Editing a minibinder against an Rrf2 family regulator

The target is a bacterial Rrf2 family transcriptional regulator.

Target sequence: MRISTKIRYGARAMLELASRYGEGPVDLKEIAGKEDISLKYLEQVIIPLRTAGLVKSIRGSKGGYSLAKPPSEICLNDVVEILDGAIQLLECLRDPKECRKADLCVTREIWKEASEAIHKIFSSVTFEEMVNRKREKEGKTPPMYQI

Starting binder sequence: SKIKRLQDLYFAFISEATKKYANDPEFQAAYQRSFNKLNDILDYVHDNPGEGYSEELEALVNDFEDYLKDNLTKYVPEKKVDELMKEFKKIAYQ

The two are predicted to dock like this:
């Protein structure tokens, strides 16, 4: 199993929006610059998140994007499922020969257990918790030019 | 970064068509599929930092190029596909 580039940048964009929740709309150009990715790429990734009601756009000269609901109400798995659908079995999807015995094979049962464990972890982490973890890490690593 | 450069090339190539054909369902399906093939390449590049050329990367890049020529030249001139792929390969294989 791998985390796609689309999920990676989508989750990082969601984390940025969550960290600034309640501080007004965020310009996607600012997020794309911070993440060193194409603005057009980020715009494409944001569309399904907005359609699913996780992100809202705000019109006007001071417009931008914000979370449509509190970070405490959005888990990482919500983003993963919207961007790539259900979490896929690791080896069964990448090697069809291994998948041909999946209904009768003990290894299929282990892949299913691994997938369920991943789903549980992603469902247990909210964007509020991710913001807290981010801020804790920033507090432990002093800026190089703070003086 | 290599990823941002590849992204920028793709969107410079496709952006005019995304505006012109915004309401064309056949275009939107082809666009979605080409975007997914770009992501396959970006995933490989992310997982193999500093590798440059490999036969696996070339297979993904050739699949992407073949898809663009087969399905997007109805909307974007083949010359633009050729121009994209020339620069895309230079960056991807670095």
């Amino acid at each position: 199993m791998r985390i796609s580039t689309k999920i990676r940048y989508g989750a990082r964009a969601m984390l940025e929006l969550a960290s600034r929740y309640g501080e007004g709309p965020v310009d996607l150009k600012e997020i794309a610059g911070k993440e060193d990715i194409s603005l057009k790429y980020l715009e494409q990734v944001i569309i399904p998140l907005r359609t699913a009601g996780l992100v809202k756009s705000i019109r006007g000269s001071k417009g931008g994007y914000s979370l449509a609901k509190p970070p405490s109400e959005i888990c990482l798995n919500d983003v993963v499922e919207i961007l790539d659908g259900a979490i896929q079995l690791l080896e069964c999807l990448r090697d069809p020969k291994e998948c041909r015995k999946a209904d009768l094979c003990v290894t299929r049962e282990i892949w299913k257990e691994a997938s369920e464990a991943i789903h549980k972890i992603f469902s247990s982490v909210t964007f509020e918790e991710m913001v807290n973890r981010k801020r804790e890490k920033e507090g432990k690593t002093p800026p190089m030019y703070q003086i | 970064s290599k990823i941002k450069r590849l992204q920028d090339l793709y969107f410079a190539f496709i952006s005019e068509a995304t505006k012109k054909y915004a309401n064309d369902p056949e275009f939107q399906a082809a666009y979605q599929r080409s975007f997914n093939k770009l992501n396959d390449i970006l995933d490989y590049v992310h997982d193999n930092p500093g590798e440059g050329y490999s036969e696996e990367l070339e297979a993904l890049v050739n699949d992407f190029e073949d898809y663009l020529k087969d399905n997007l030249t109805k909307y974007v001139p083949e010359k633009k596909v050729d121009e994209l792929m020339k620069e895309f390969k230079k960056i991807a294989y670095q």

Every structure and binding outcome here is a computer prediction, not a measurement.

Weaker or stronger: the binder with D8L?

Prediction: Much weaker, so the starting design remains our baseline. D8, on the binder's first helix, only grazes target S38, yet with leucine there the model finds no reliable binding pose. The site may prefer a polar side chain, but so slight a contact does not explain the loss.

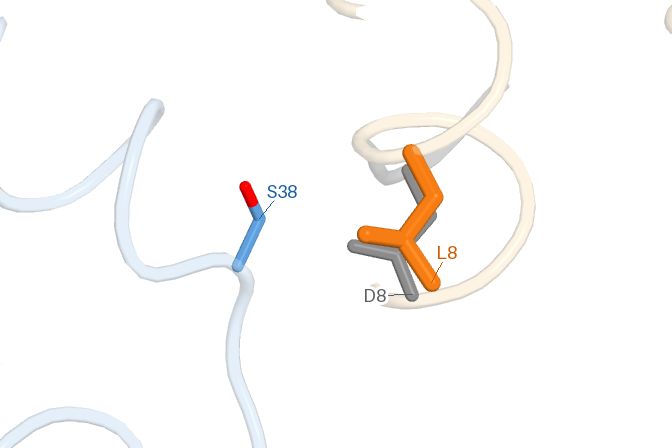
D8L beside target S38, with the old side chain in gray, the new one in orange and target residues in blue. Throughout, dashed lines are the polar contacts of just the one model drawn; the description keeps to bonds found in a majority of the models.

Does Q7M help, hurt or make no difference?

Prediction: It helps, and M7 joins the baseline. On the first helix, Q7 rests against target I37, S38 and Y41 and hydrogen bonds to the S38 backbone. Methionine gives up that bond, keeps all three neighbors and also reaches target Y9, while binder N39 gains contact with target K6. A flexible, nonpolar side chain probably suits this largely hydrophobic patch better than an amide.

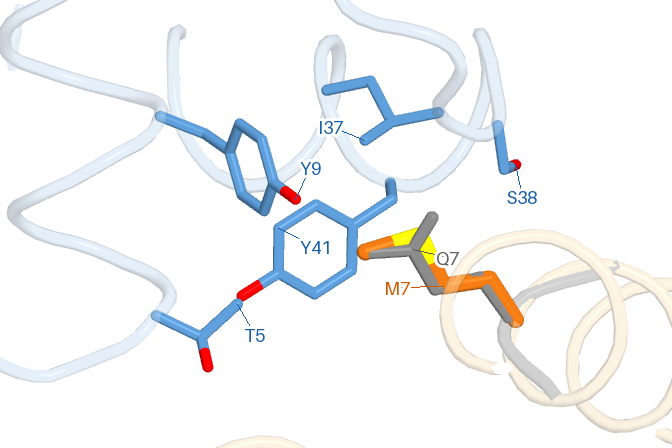
Q7M among target T5, Y9, I37, S38 and Y41.

How does the K4M/H46D mutant bind compared with the baseline?

Prediction: Far more weakly. On the first helix, M4 lies against target D36 and I37 as K4 does, but brings no positive charge to that acidic neighbor. On the second helix, H46 touches and hydrogen bonds to target R8, whereas D46 forms a salt bridge with it. Binder D43 gains a backbone hydrogen bond to target R2, and binder S15 loses its bond to target K40. The new bonds apparently do not cover the losses, and either edit could be responsible.

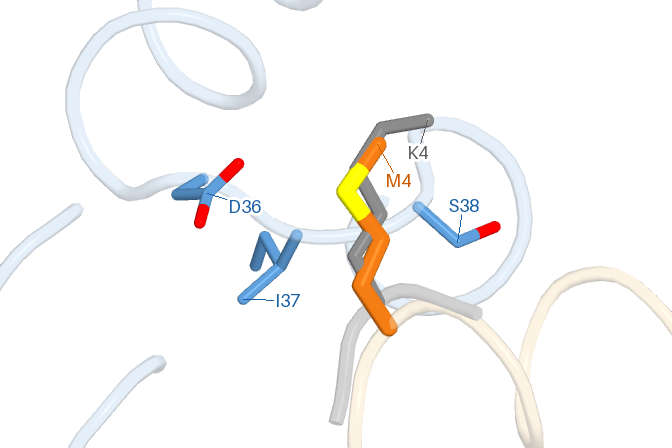
K4M beside target D36, I37 and S38.

What happens to affinity when S1I/Y31R is introduced?

Prediction: It falls sharply, and no dependable pose emerges. In the baseline, S1 at the binder's tip brushes target D36, while Y31 on the second helix leans on target Q44 and hydrogen bonds to it. Trading that ring for a flexible, charged arginine may be the trouble, but we cannot separate it from placing a greasy isoleucine near an acid.

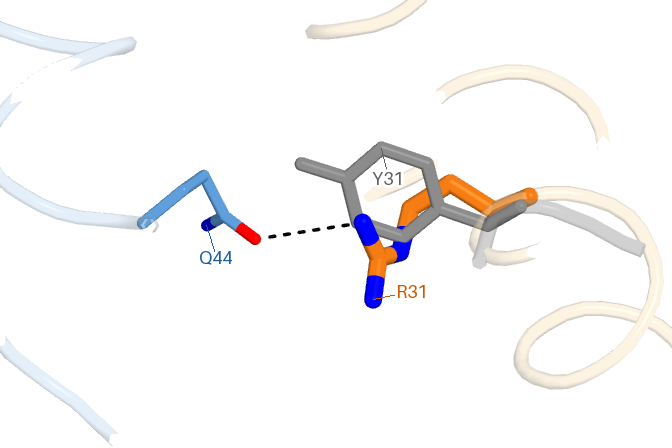
Y31R beside target Q44.

In what direction, if any, does N39S/L42R move binding?

Prediction: Steeply downward, with no credible complex. Both positions sit on the second helix. N39 touches target K6 and Y41 and hydrogen bonds to the latter, while L42 nestles against target T5 and Y41. Serine may be too short for that bond, and arginine puts a charge where a nonpolar side chain fits. Either could disturb the hold on Y41.

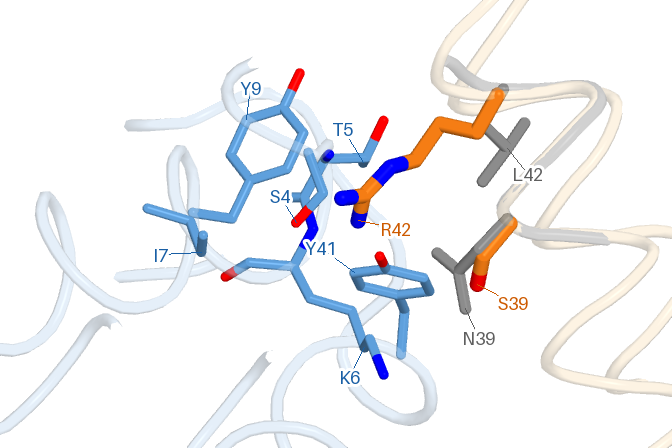
N39S/L42R overlaid on the baseline pose, with target S4, T5, K6, I7, Y9 and Y41.

Is the binder weaker or stronger with K4Q/S15H?

Prediction: Weaker. Q4 keeps lysine's contact with target I37 and adds a hydrogen bond to the target S38 backbone, but leaves target D36. Farther along the first helix, H15 hydrogen bonds to target K40 just as serine does. Both mutants lacking K4 fare worse, suggesting that its charge near D36 is useful, although neither changes it alone.

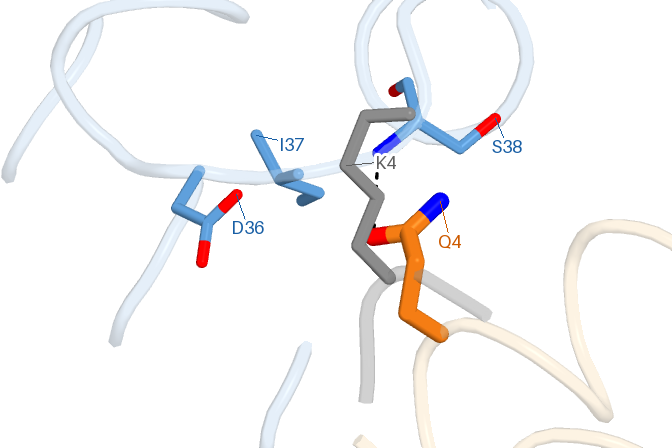
K4Q beside target D36, I37 and S38.

Is I3L/F11H helpful, harmful or neutral?

Prediction: Very harmful, and the model cannot place the binder with confidence. On the first helix, I3 only skims target R8 and Y9, whereas F11 presses against target K40, Y41 and Q44. Histidine's smaller, more polar ring is the likelier cause, though the paired edit leaves that unproven.

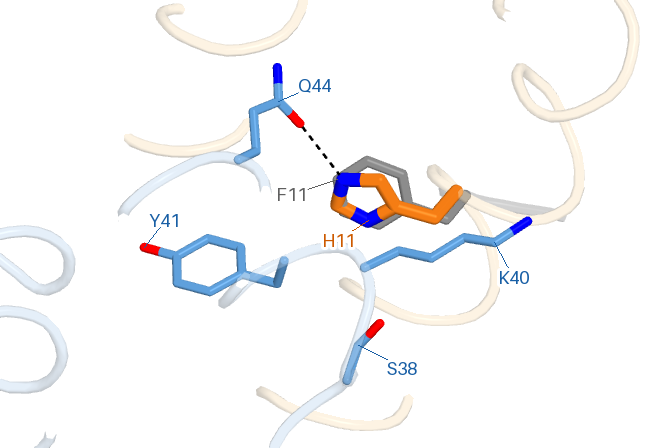
F11H among target S38, K40, Y41 and Q44.

Compared with the baseline, how tightly does the F35Y mutant bind?

Prediction: Much less tightly, with no convincing pose. F35, on the second helix, sits against target Y41 and Q44. Tyrosine adds only a hydroxyl, so we can infer that the site lacks either the room for that group or a hydrogen bond partner to repay its burial.

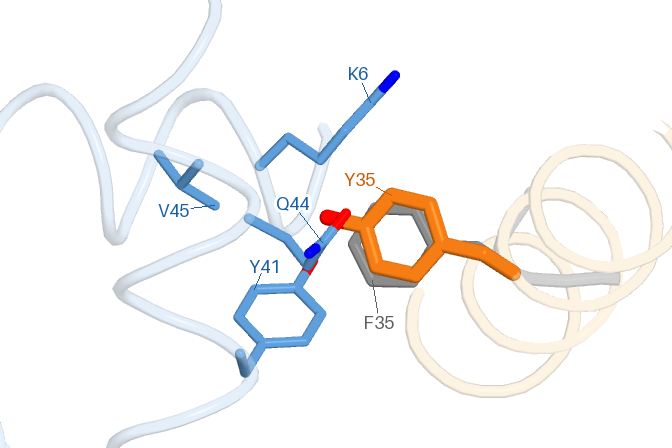
F35Y among target K6, Y41, Q44 and V45.

What does S15D/Y31F do to affinity?

Prediction: Affinity rises, and both edits enter the baseline. D15 replaces serine's hydrogen bond to target K40 with a salt bridge. F31 loses tyrosine's hydrogen bond to target Q44 but still rests against that residue. The charge pairing is a plausible gain and the hydroxyl seems dispensable, but neither edit can take the credit alone.

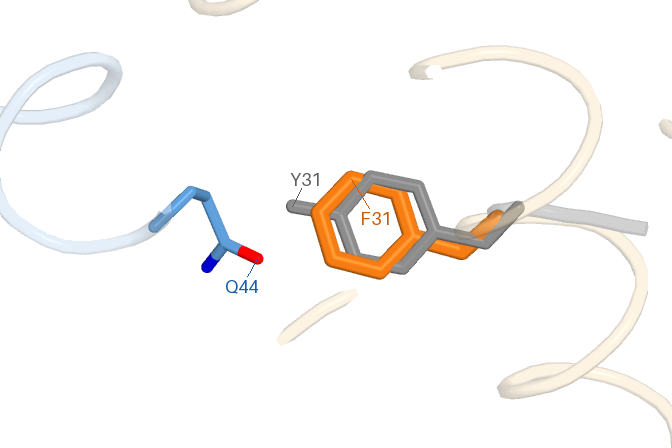
Y31F beside target Q44.

Which way, if at all, does binding move with D15Y/L42A?

Prediction: Far downward. Y15 touches target K40 but cannot form the salt bridge, and A42 keeps leucine's contact with target T5 while falling short of target Y41. Binder M7 also loses target I37, and binder N39 loses target K6, although binder D8 gains a hydrogen bond to target S38. The missing charge pair and the thinner packing may both contribute.

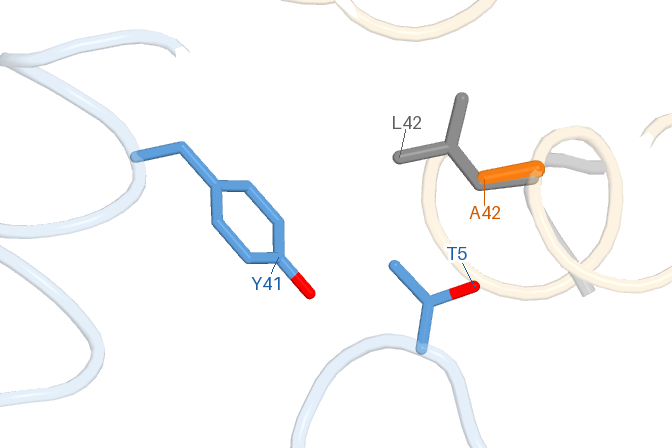
L42A beside target T5 and Y41.

Weaker or stronger: the M7D/F35E mutant?

Prediction: Much weaker, with no trustworthy arrangement of the two proteins. In the baseline, M7 lies against target Y9, I37, S38 and Y41, and F35 against target Y41 and Q44. Both edits put acids into nonpolar packing sites, where stripping water from a charge is probably costly.

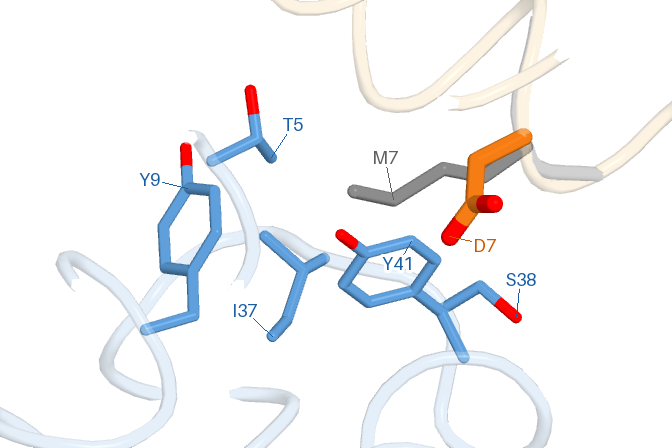
M7D overlaid on the baseline pose, with target T5, Y9, I37, S38 and Y41.

Does I41V/D66S help, hurt or leave binding alone?

Prediction: It helps, and this mutant becomes the baseline. Binder position 41 is on the second helix and position 66 on the third, and neither makes a lasting contact with the target before or after. A subtle change in how the helices sit together is possible, but the contacts do not explain the gain.

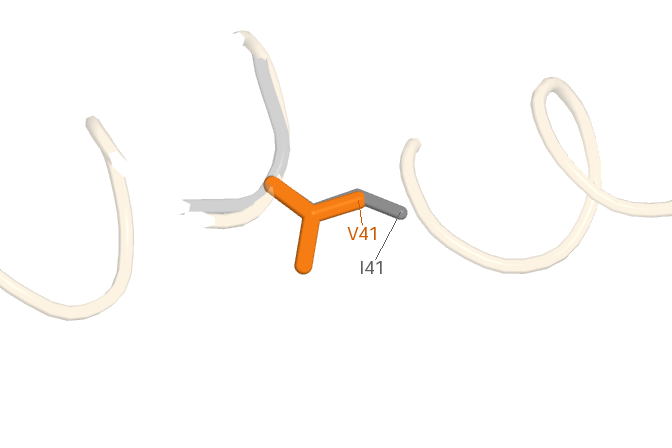
I41V, with no target residue close enough to draw.

How does the D43S/H46Y mutant compare with the baseline?

Prediction: It binds about as tightly, so the baseline stays. On the second helix, S43 keeps aspartate's hydrogen bond to the target T5 backbone, loses the one to its side chain, and touches target R2 instead of S4. Y46 keeps histidine's packing against target T5, R8 and Y9, but hydrogen bonds to target R12 instead of Y9. Nearby contacts shift too, with binder D47 leaving target R2 for a salt bridge to R8. Gains and losses seem to balance.

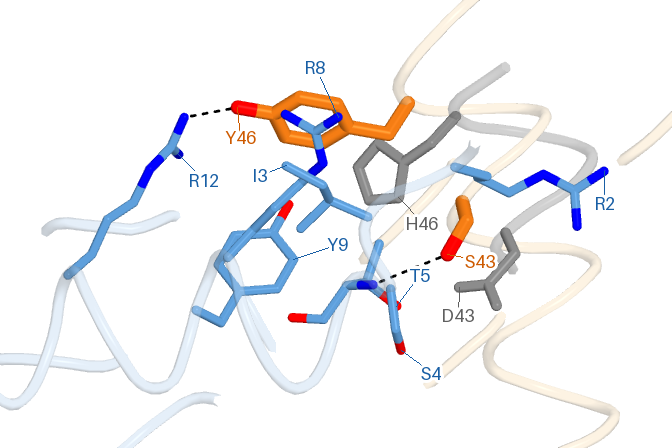
D43S/H46Y among target R2, I3, S4, T5, R8, Y9 and R12.

What becomes of affinity with I3L/L42H?

Prediction: It drops a long way. Binder position 3 loses only a glancing contact with target Y9. H42, however, hardly reaches target T5 and Y41, where leucine sits snugly, and binder M7 and H46 both lose touch with target Y9. Arginine, alanine and histidine at position 42 all accompany large predicted losses, which points to a need for nonpolar bulk, though each comes with a second edit.

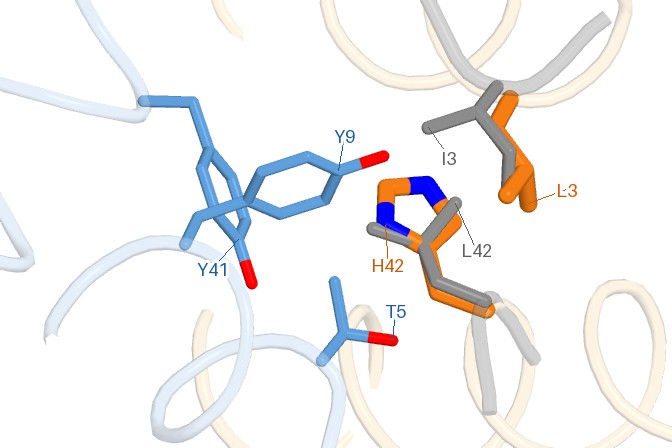
I3L/L42H with target T5, Y9 and Y41.

In what direction, if any, does F11G shift binding?

Prediction: Sharply downward. Phenylalanine spans target K40, Y41 and Q44, while glycine scarcely meets K40. Binder S1, M7 and H46 also lose contacts with target D36, I37 and T5, respectively. This single edit isolates the importance of F11, probably through its packing, though glycine may also loosen the helix.

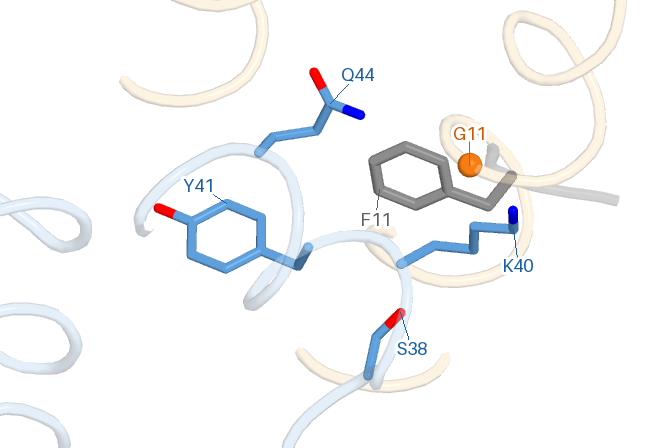
F11G among target S38, K40, Y41 and Q44.

Is the binder weaker or stronger with Q32N/N36D?

Prediction: Neither, to any clear degree, and the baseline stays. On the second helix, shortening Q32 removes a faint contact with target Q44. Binder D36 forms a salt bridge with target K6, which asparagine only brushes. A charge pair at the edge of an interface may earn little because water competes for both partners.

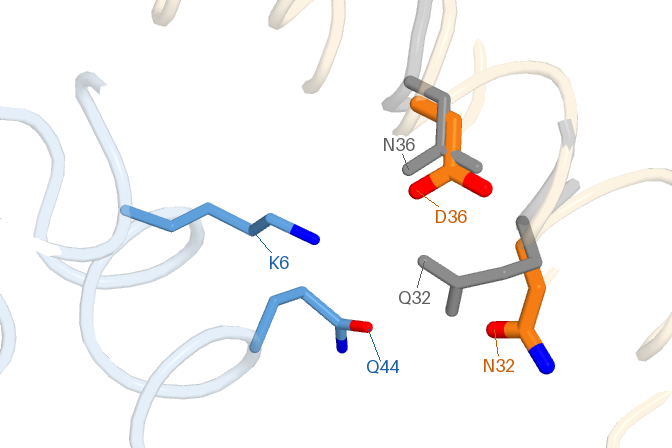
Q32N/N36D beside target K6 and Q44.

The best design overall carries Q7M/S15D/Y31F/I41V/D66S. It is predicted to bind far better than the starting design, with a confidently modelled interface.

Final binder sequence: SKIKRLMDLYFAFIDEATKKYANDPEFQAAFQRSFNKLNDVLDYVHDNPGEGYSEELEALVNDFESYLKDNLTKYVPEKKVDELMKEFKKIAYQ

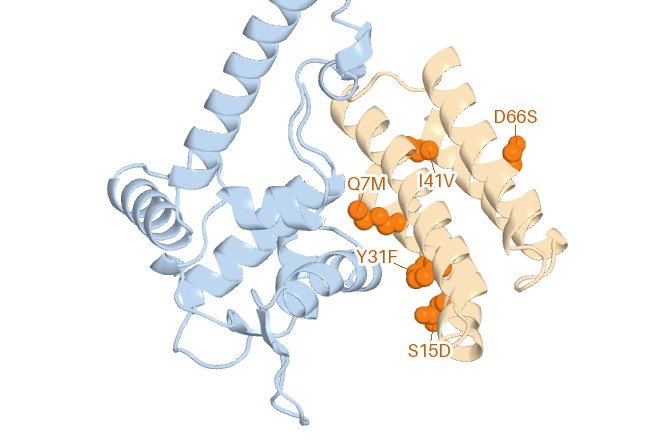
The whole final complex, with the target in pale blue, the binder in pale orange and side chains that differ from the start as orange spheres.

So what does this target want? The predictions favor nonpolar side chains gathered around target Y41: methionine at binder position 7, phenylalanines at 11 and 35, and leucine at 42, with N39 supplying a hydrogen bond. Around that center, they favor a design with lysine at 4 near target D36, aspartate at 15 facing target K40, and an aromatic ring at 31 against target Q44, although those preferences rest on paired edits. Binder positions 43 and 46, facing the target's N-terminal stretch, appear to accept other hydrogen bonding side chains.

The predictions argue against putting charge into the nonpolar center, shrinking its side chains or making them more polar, even by one hydroxyl at position 35. They also give no reason to assume that an extra salt bridge will improve binding, particularly when packing is lost along with it.